Edits to a Minibinder Against a Winged Helix-Turn-Helix Protein

The target is a winged helix-turn-helix domain-containing protein from an unclassified Streptomyces, and the sequence shown may be only one domain of it: MPRSLETLLGRPRAQILALLSEPASTTELAHRLNVSPPAVSQHLSVLAAAHLVDRTRHGRHVHYRQSPLGAALHTAQNDPPPHP

The binder is a minibinder of 94 residues, and the first incumbent is this starting design: MTEAERESIKRDIAYLEVQLGITGIAIEILKKLLKGFQAKLKVVKANYNPGSKASRKALADTKENIAVSKRFLAENKERYPAIQKDIAELKAML

Every structure and every binding effect described here is computed, not measured; plausible as they may be, they remain predictions.

The first candidate carries Ile29Arg, in the binder's first helix. In this binder, Ile29Arg is predicted to reduce binding by a large margin. In the starting design, Ile29 lies against the target's Leu8, Leu9 and Ala50, all nonpolar. The candidate's modelled pose is too uncertain for the contacts of Arg29 to be read. A likely reason for the loss is that a charged side chain is costly to bury among aliphatic ones. The starting design remains the incumbent.

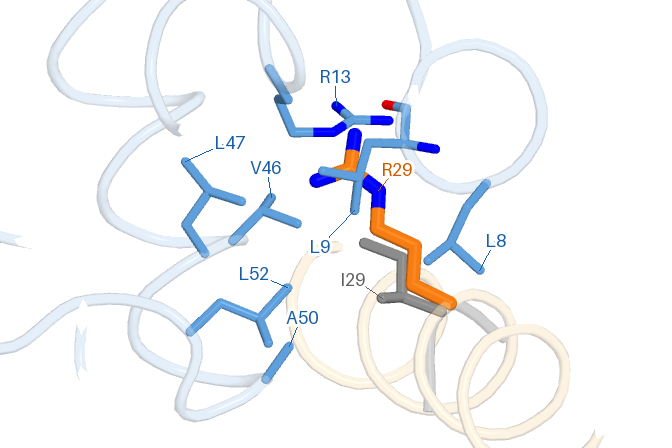
Ile29Arg laid onto the earlier design's pose, with the old side chain gray, the new one orange and target residues including Leu8, Leu9 and Ala50 blue. In every panel, a dashed line is a polar contact in that particular model; only those that persist from model to model count as bonds in the text.

The next candidate changes Leu33, one helical turn further along the same helix, in the edit Leu33Gln. The outcome of Leu33Gln for engagement of the target is a large predicted loss. Leu33 rests on the target's Leu69 and Leu73, and the model gives no dependable placement for Gln33. Glutamine is close to leucine in size but polar, so the loss probably reflects an amide facing a greasy surface that offers it little in return. The edit is dropped.

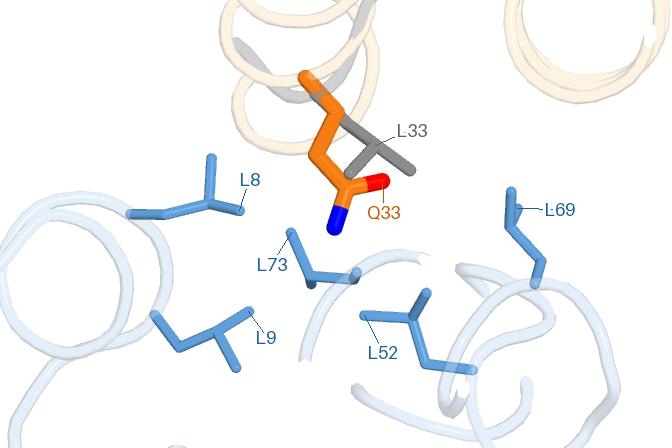
Leu33Gln laid onto the earlier design's pose, near the target's Leu8, Leu52, Leu69 and Leu73.

Leu33Arg + Asn76Leu makes two edits at once, the second in the binder's second helix. With Leu33Arg + Asn76Leu in place, the target is predicted to be engaged far worse than by the incumbent. Two contacts are at stake: the packing of Leu33 on Leu69 and Leu73, and a hydrogen bond from the side chain of Asn76 to the backbone of the target's Ala49. Leucine cannot make that hydrogen bond, and arginine brings charge to a nonpolar patch. Neither new side chain is placed reliably, and the pair cannot be separated here. The starting design stays.

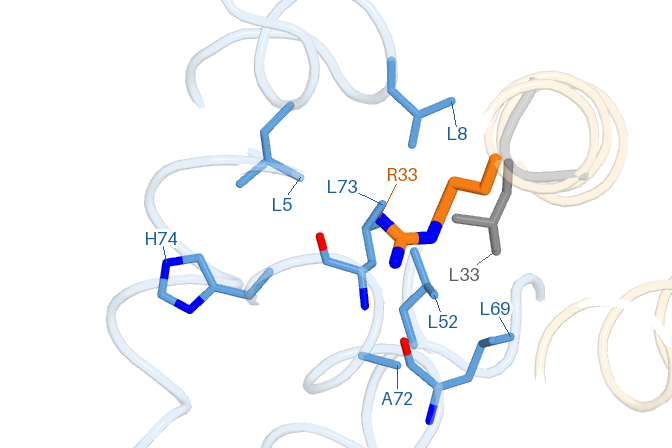
Leu33Arg, from the candidate Leu33Arg + Asn76Leu, laid onto the earlier design's pose near the target's Leu8, Leu69, Ala72 and Leu73.

Leu30Val is a much smaller change, again in the first helix. In this binder, Leu30Val is predicted to reduce binding greatly. Leu30 packs on the target's Ala50, a small residue. Valine is still nonpolar but shorter, and may fill the space beside Ala50 less well. That is a modest explanation for so large a drop, and with no trustworthy pose for the candidate, the contacts do not settle the matter. Leu30 is kept.

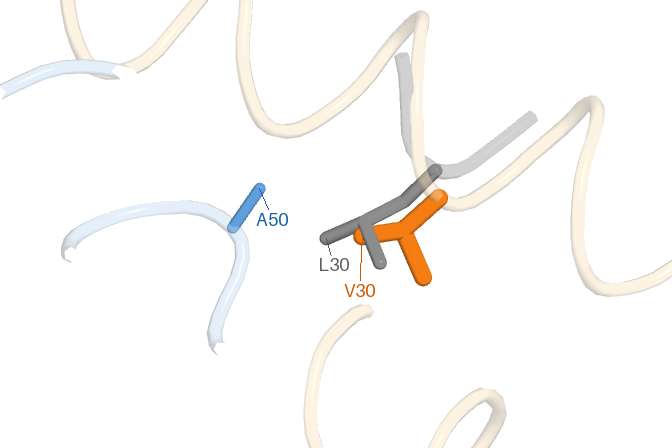
Leu30Val beside the target's Ala50.

Ile29Gly returns to the position facing Leu8, Leu9 and Ala50. The outcome of Ile29Gly for engagement of the target is again a large predicted loss. Glycine adds no charge, but it has no side chain with which to cover those three residues. It also tends to loosen a helix. The simplest inference is that the position needs nonpolar bulk, though the pose is once more too unsure to show what replaces the lost packing. The incumbent is unchanged.

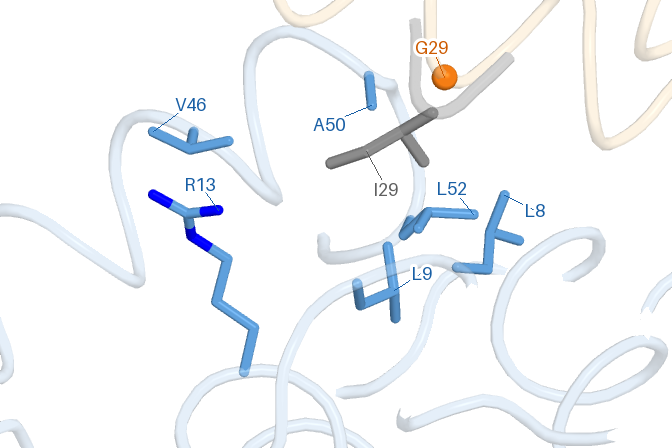
Ile29Gly near the target's Leu8, Leu9 and Ala50.

Asn65Tyr moves to the second helix. With Asn65Tyr in place, the target is predicted to be engaged better than by the incumbent. Asn65 touches only Leu69 of the target. Tyr65 keeps that contact and extends to Ala72, another nonpolar residue on the same target helix. The larger aromatic side chain probably gains by covering more of this surface than the short, polar asparagine could. Asn65Tyr is carried forward, and the design that contains it becomes the incumbent.

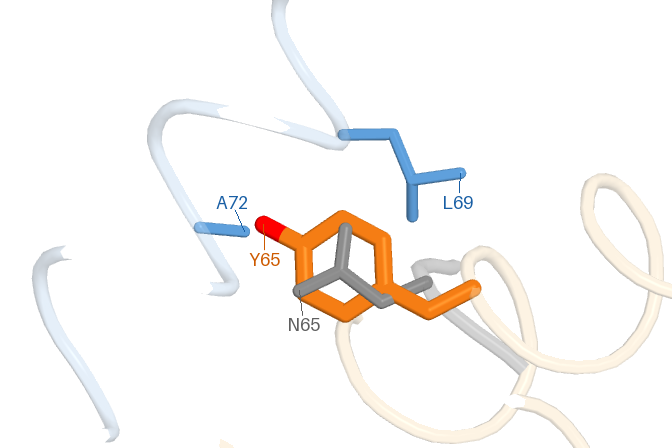
Asn65Tyr with the target's Leu69 and Ala72.

Phe72Tyr, also in the second helix, is made on top of Tyr65. In this binder, Phe72Tyr is predicted to boost binding. Phe72 sits against the target's His51 and Leu69, and Tyr72 packs on the same two residues. The edit preserves the aromatic ring and adds a hydroxyl group. Since the listed contacts are identical before and after, they do not explain the gain; they show only that the ring's role is retained. Phe72Tyr joins Asn65Tyr in the incumbent.

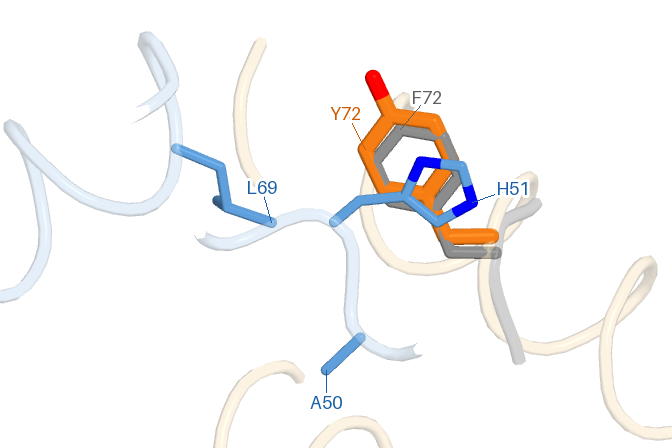
Phe72Tyr with the target's His51, Leu69 and Ala50.

Tyr72Gln now tests the same position without a ring. The outcome of Tyr72Gln for engagement of the target is a large predicted loss. Gln72 still touches His51 but no longer reaches Leu69, and the nearby hydrogen bond between the binder's Glu75 and His51 disappears as well. Small new contacts, from Ile29 to Ala50 and from Val68 to His51, do not make up for this. The likely cause is the loss of the broad aromatic surface. Tyr72 stays.

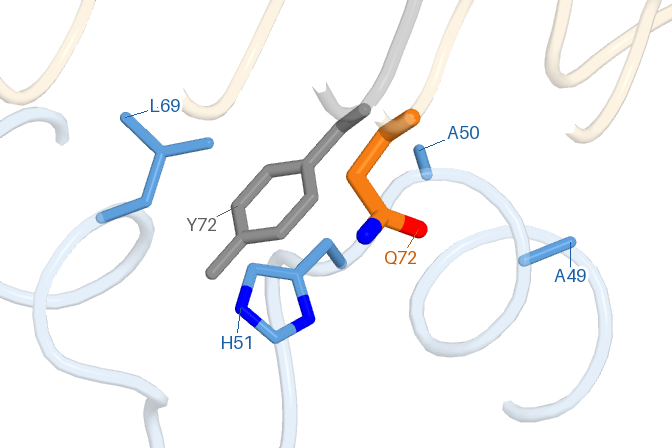
Tyr72Gln with the target's Ala49, Ala50, His51 and Leu69.

Ile22Arg + Glu75Met pairs an edit near the start of the interface on the first helix with one on the second. With Ile22Arg + Glu75Met in place, the target is predicted to be engaged far worse than by the incumbent. Ile22 packs on the target's Ser45 and Val46; Arg22 keeps both and adds Gln42. Met75, however, has no steady contact where Glu75 had hydrogen-bonded to His51, and Tyr72 loses Leu69. A longer contact list evidently does not ensure a better interface, and the two edits cannot be told apart here. Neither is kept.

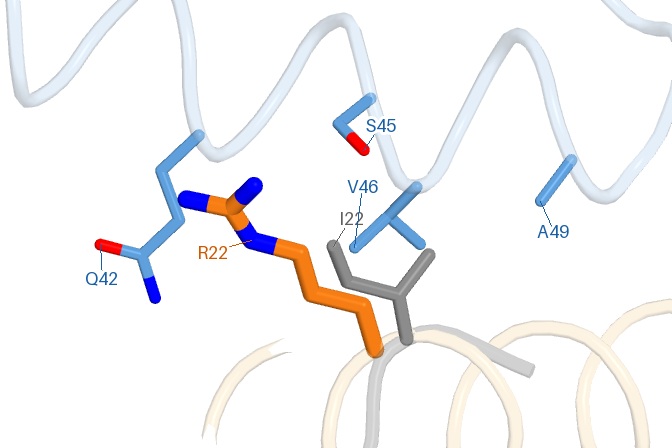
Ile22Arg, from the candidate Ile22Arg + Glu75Met, with the target's Gln42, Ser45, Val46 and Ala49.

Lys40Trp + Asn76Ser alters the far end of the first helix and, again, Asn76. In this binder, Lys40Trp + Asn76Ser is predicted to leave binding about the same. Lys40 has no steady contact in the incumbent, while Trp40 packs on the target's Pro81. Ser76, shorter than asparagine, makes only a marginal contact with Ala49 in place of the hydrogen bond, and the one from Glu75 to His51 is lost too. Gains and losses may offset each other, but the pair does not show how much each contributes. The incumbent stands.

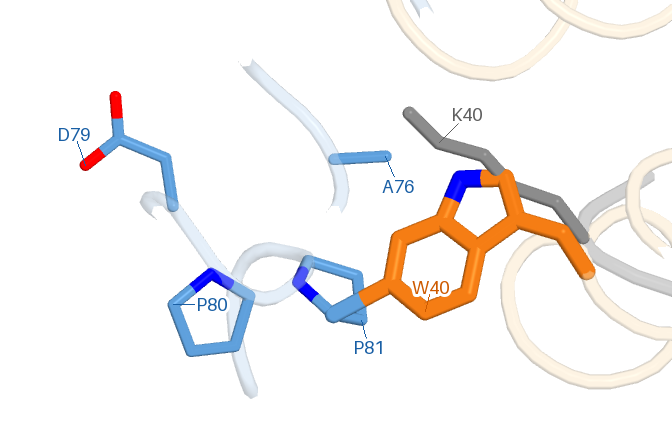
Lys40Trp, from the candidate Lys40Trp + Asn76Ser, with the target's Asp79, Pro80 and Pro81.

Ile29Thr + Glu75Gln combines a third replacement at position 29 with a mild change at 75. The outcome of Ile29Thr + Glu75Gln for engagement of the target is a large predicted loss. Ile29 packs on Leu8 and Leu9 in the incumbent; Thr29 touches Ala50 instead. Gln75 hardly meets His51, so a hydrogen bond goes as well. Threonine is smaller than isoleucine and partly polar, which suits a leucine-lined surface poorly, but this candidate alone does not divide the blame. Both edits are set aside.

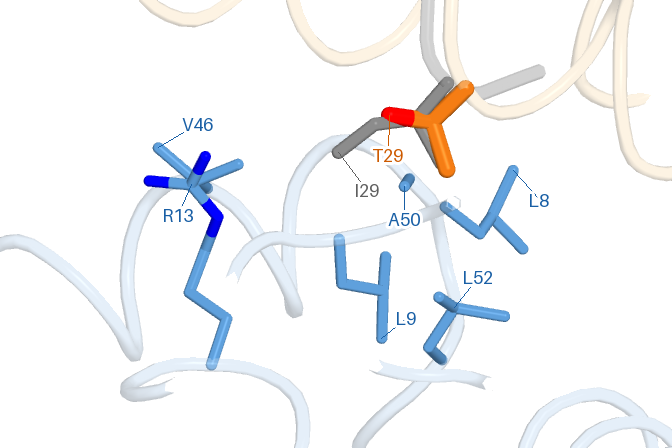
Ile29Thr, from the candidate Ile29Thr + Glu75Gln, with the target's Leu8, Leu9 and Ala50.

Leu33Glu places a negative charge at position 33. With Leu33Glu in place, the target is predicted to be engaged far worse than by the incumbent. The packing on Leu69 and Leu73 is again what is put at risk, and the model offers no firm position for Glu33. As with the earlier polar replacements here, the probable reason is the cost of setting a charged group against nonpolar side chains. Leu33 remains.

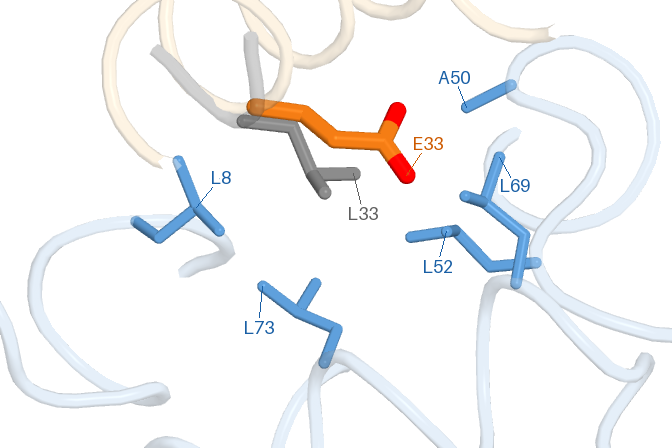
Leu33Glu near the target's Leu8, Ala50, Leu52, Leu69 and Leu73.

Leu33Asn + Asn76Asp revisits two positions together. In this binder, Leu33Asn + Asn76Asp is predicted to reduce binding by a large margin. The binder settles in a different pose, where Asn33 hydrogen-bonds to the target's Gln42 and Ser45 and Asp76 forms a salt bridge with Arg13. These polar contacts look attractive singly, yet they come with the loss of Leu33's packing on Leu69 and Leu73. Because the whole pose shifts, neither edit can be held responsible by itself. The incumbent is retained.

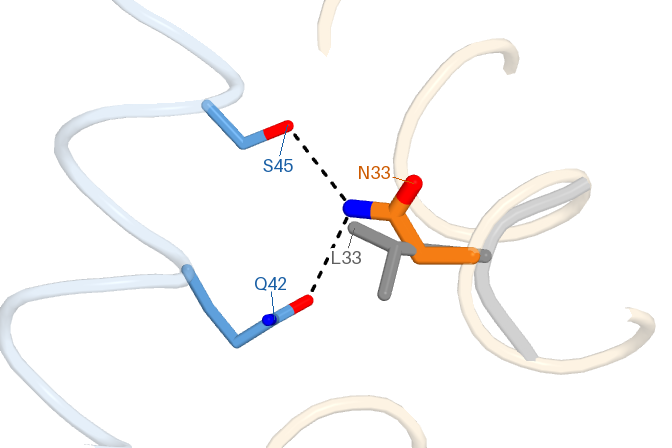
Leu33Asn, from the candidate Leu33Asn + Asn76Asp, with the old binder laid onto the new pose beside the target's Gln42 and Ser45.

Ile22Val trims one carbon from the side chain at position 22. The outcome of Ile22Val for engagement of the target is predicted to be essentially no change. Val22 packs on Ser45 and Val46, just as Ile22 does. The two side chains are both branched and nonpolar, so the surface appears to accept either. With no advantage to carry forward, Ile22 stays in the incumbent.

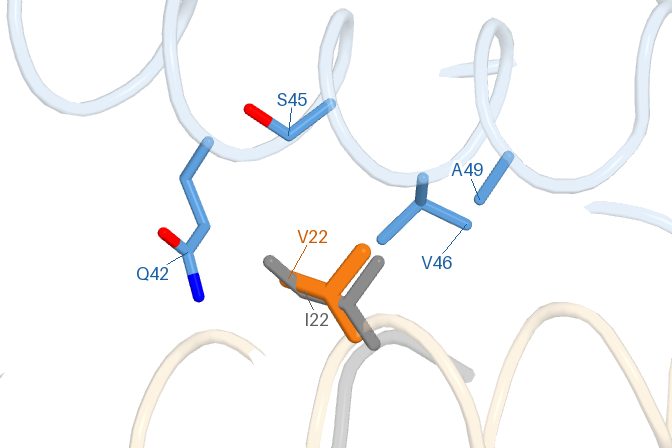
Ile22Val with the target's Gln42, Ser45, Val46 and Ala49.

Leu33Phe keeps position 33 nonpolar but makes it larger and aromatic. With Leu33Phe in place, the target is predicted to be engaged far worse than by the incumbent. Phe33 packs on Leu8, Leu9, Leu52 and Leu73, more residues than Leu33 meets, but it gives up Leu69, and Ile29 loses its contact with Leu8. The ring is probably too bulky here and displaces its neighbor. Leu33 is kept.

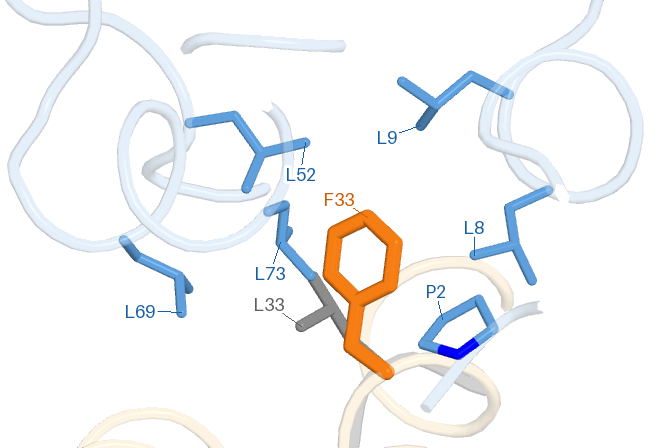
Leu33Phe with the target's Pro2, Leu8, Leu9, Leu52, Leu69 and Leu73.

Glu75Gln is now tried alone. In this binder, Glu75Gln is predicted not to alter binding appreciably. Gln75 scarcely meets His51, so the hydrogen bond made by Glu75 is lost, while Ile29 gains a contact with Ala50. That bond therefore seems to contribute little on its own. The result also shifts suspicion for the earlier loss of Ile29Thr + Glu75Gln towards Ile29Thr. Glu75 remains.

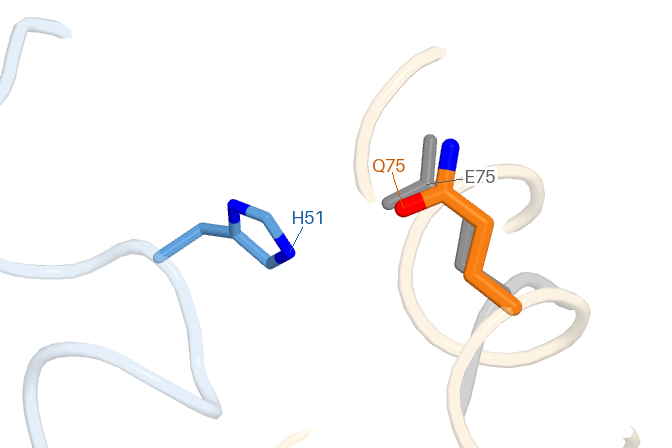
Glu75Gln with the target's His51.

Val18Asn + Leu33Ile makes two edits in the first helix. The outcome of Val18Asn + Leu33Ile for engagement of the target is a predicted improvement. Val18 has no steady contact, whereas Asn18 hydrogen-bonds to the target's Gln42. Ile33 keeps Leu73, exchanges Leu69 for Leu8 and Leu52, and stays nonpolar. Nearby, Ile22 adds Gln42 and Phe37 adds Leu73. Either edit could be the source of the gain, since they are not tested apart. Both are carried forward in a new incumbent.

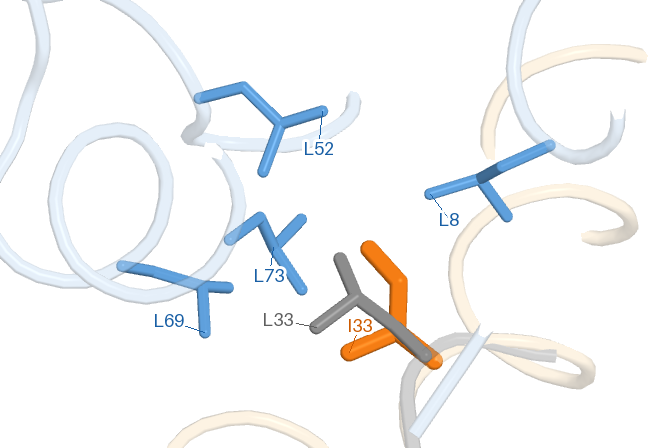
Leu33Ile, from the candidate Val18Asn + Leu33Ile, with the target's Leu8, Leu52, Leu69 and Leu73.

Ile33Ser is made on that design. With Ile33Ser in place, the target is predicted to be engaged worse than by the incumbent, a plain loss. Ser33 holds on to Leu73 but loses Leu8 and Leu52. Ile29 also leaves Leu8, and contacts with the target's Met1 vanish, among them a backbone-to-backbone hydrogen bond from Gly36. Serine is probably too small and too polar to fill this site. The edit is not kept.

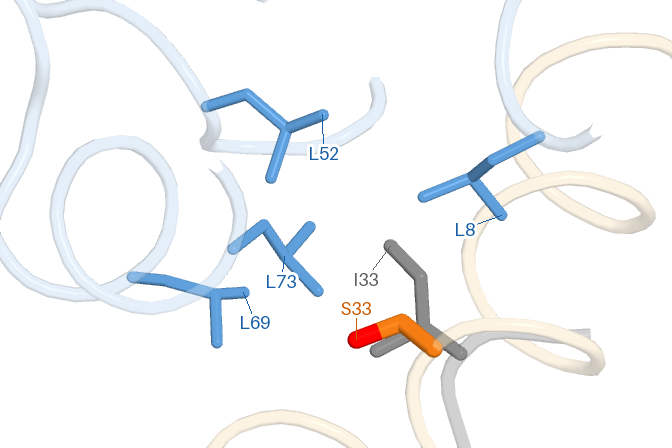
Ile33Ser with the target's Leu8, Leu52, Leu69 and Leu73.

The overall best is therefore the design with Val18Asn, Leu33Ile, Asn65Tyr and Phe72Tyr, predicted to bind far better than the starting design: MTEAERESIKRDIAYLENQLGITGIAIEILKKILKGFQAKLKVVKANYNPGSKASRKALADTKEYIAVSKRYLAENKERYPAIQKDIAELKAML

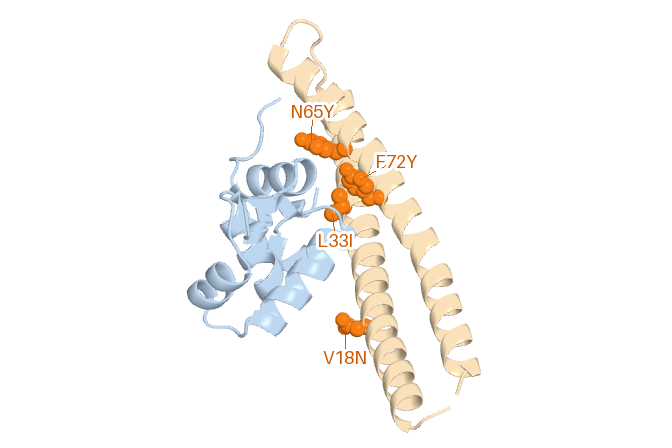
The whole final complex, with the target pale blue, the binder pale orange and the side chains that differ from the starting design shown as orange spheres.

What the predictions favor against this target is a first helix that presents a nonpolar face. Position 29 calls for a sizeable aliphatic side chain against Leu8 and Leu9: arginine and glycine both fare far worse, and threonine probably does too. Position 33 wants a mid-sized aliphatic one. Isoleucine appears in the best design, though its own share of the gain is unproven; polar, charged and bulky aromatic replacements all accompany losses. Leucine at 30 is best left alone, and position 22 accepts isoleucine or valine, while arginine there is doubtful.

On the second helix, the predictions favor tyrosine at 65, over Leu69 and Ala72, and an aromatic residue at 72, over His51 and Leu69, with tyrosine ahead of phenylalanine. Polar contacts at the rim appear secondary. Glu75 can become glutamine at little cost, asparagine at 18 may help by reaching Gln42, and the value of Asn76 remains unsettled because it was never changed alone. Above all, avoid trading the packing against the target's leucines for charge or hydrogen bonds, and do not judge an edit by its number of contacts alone.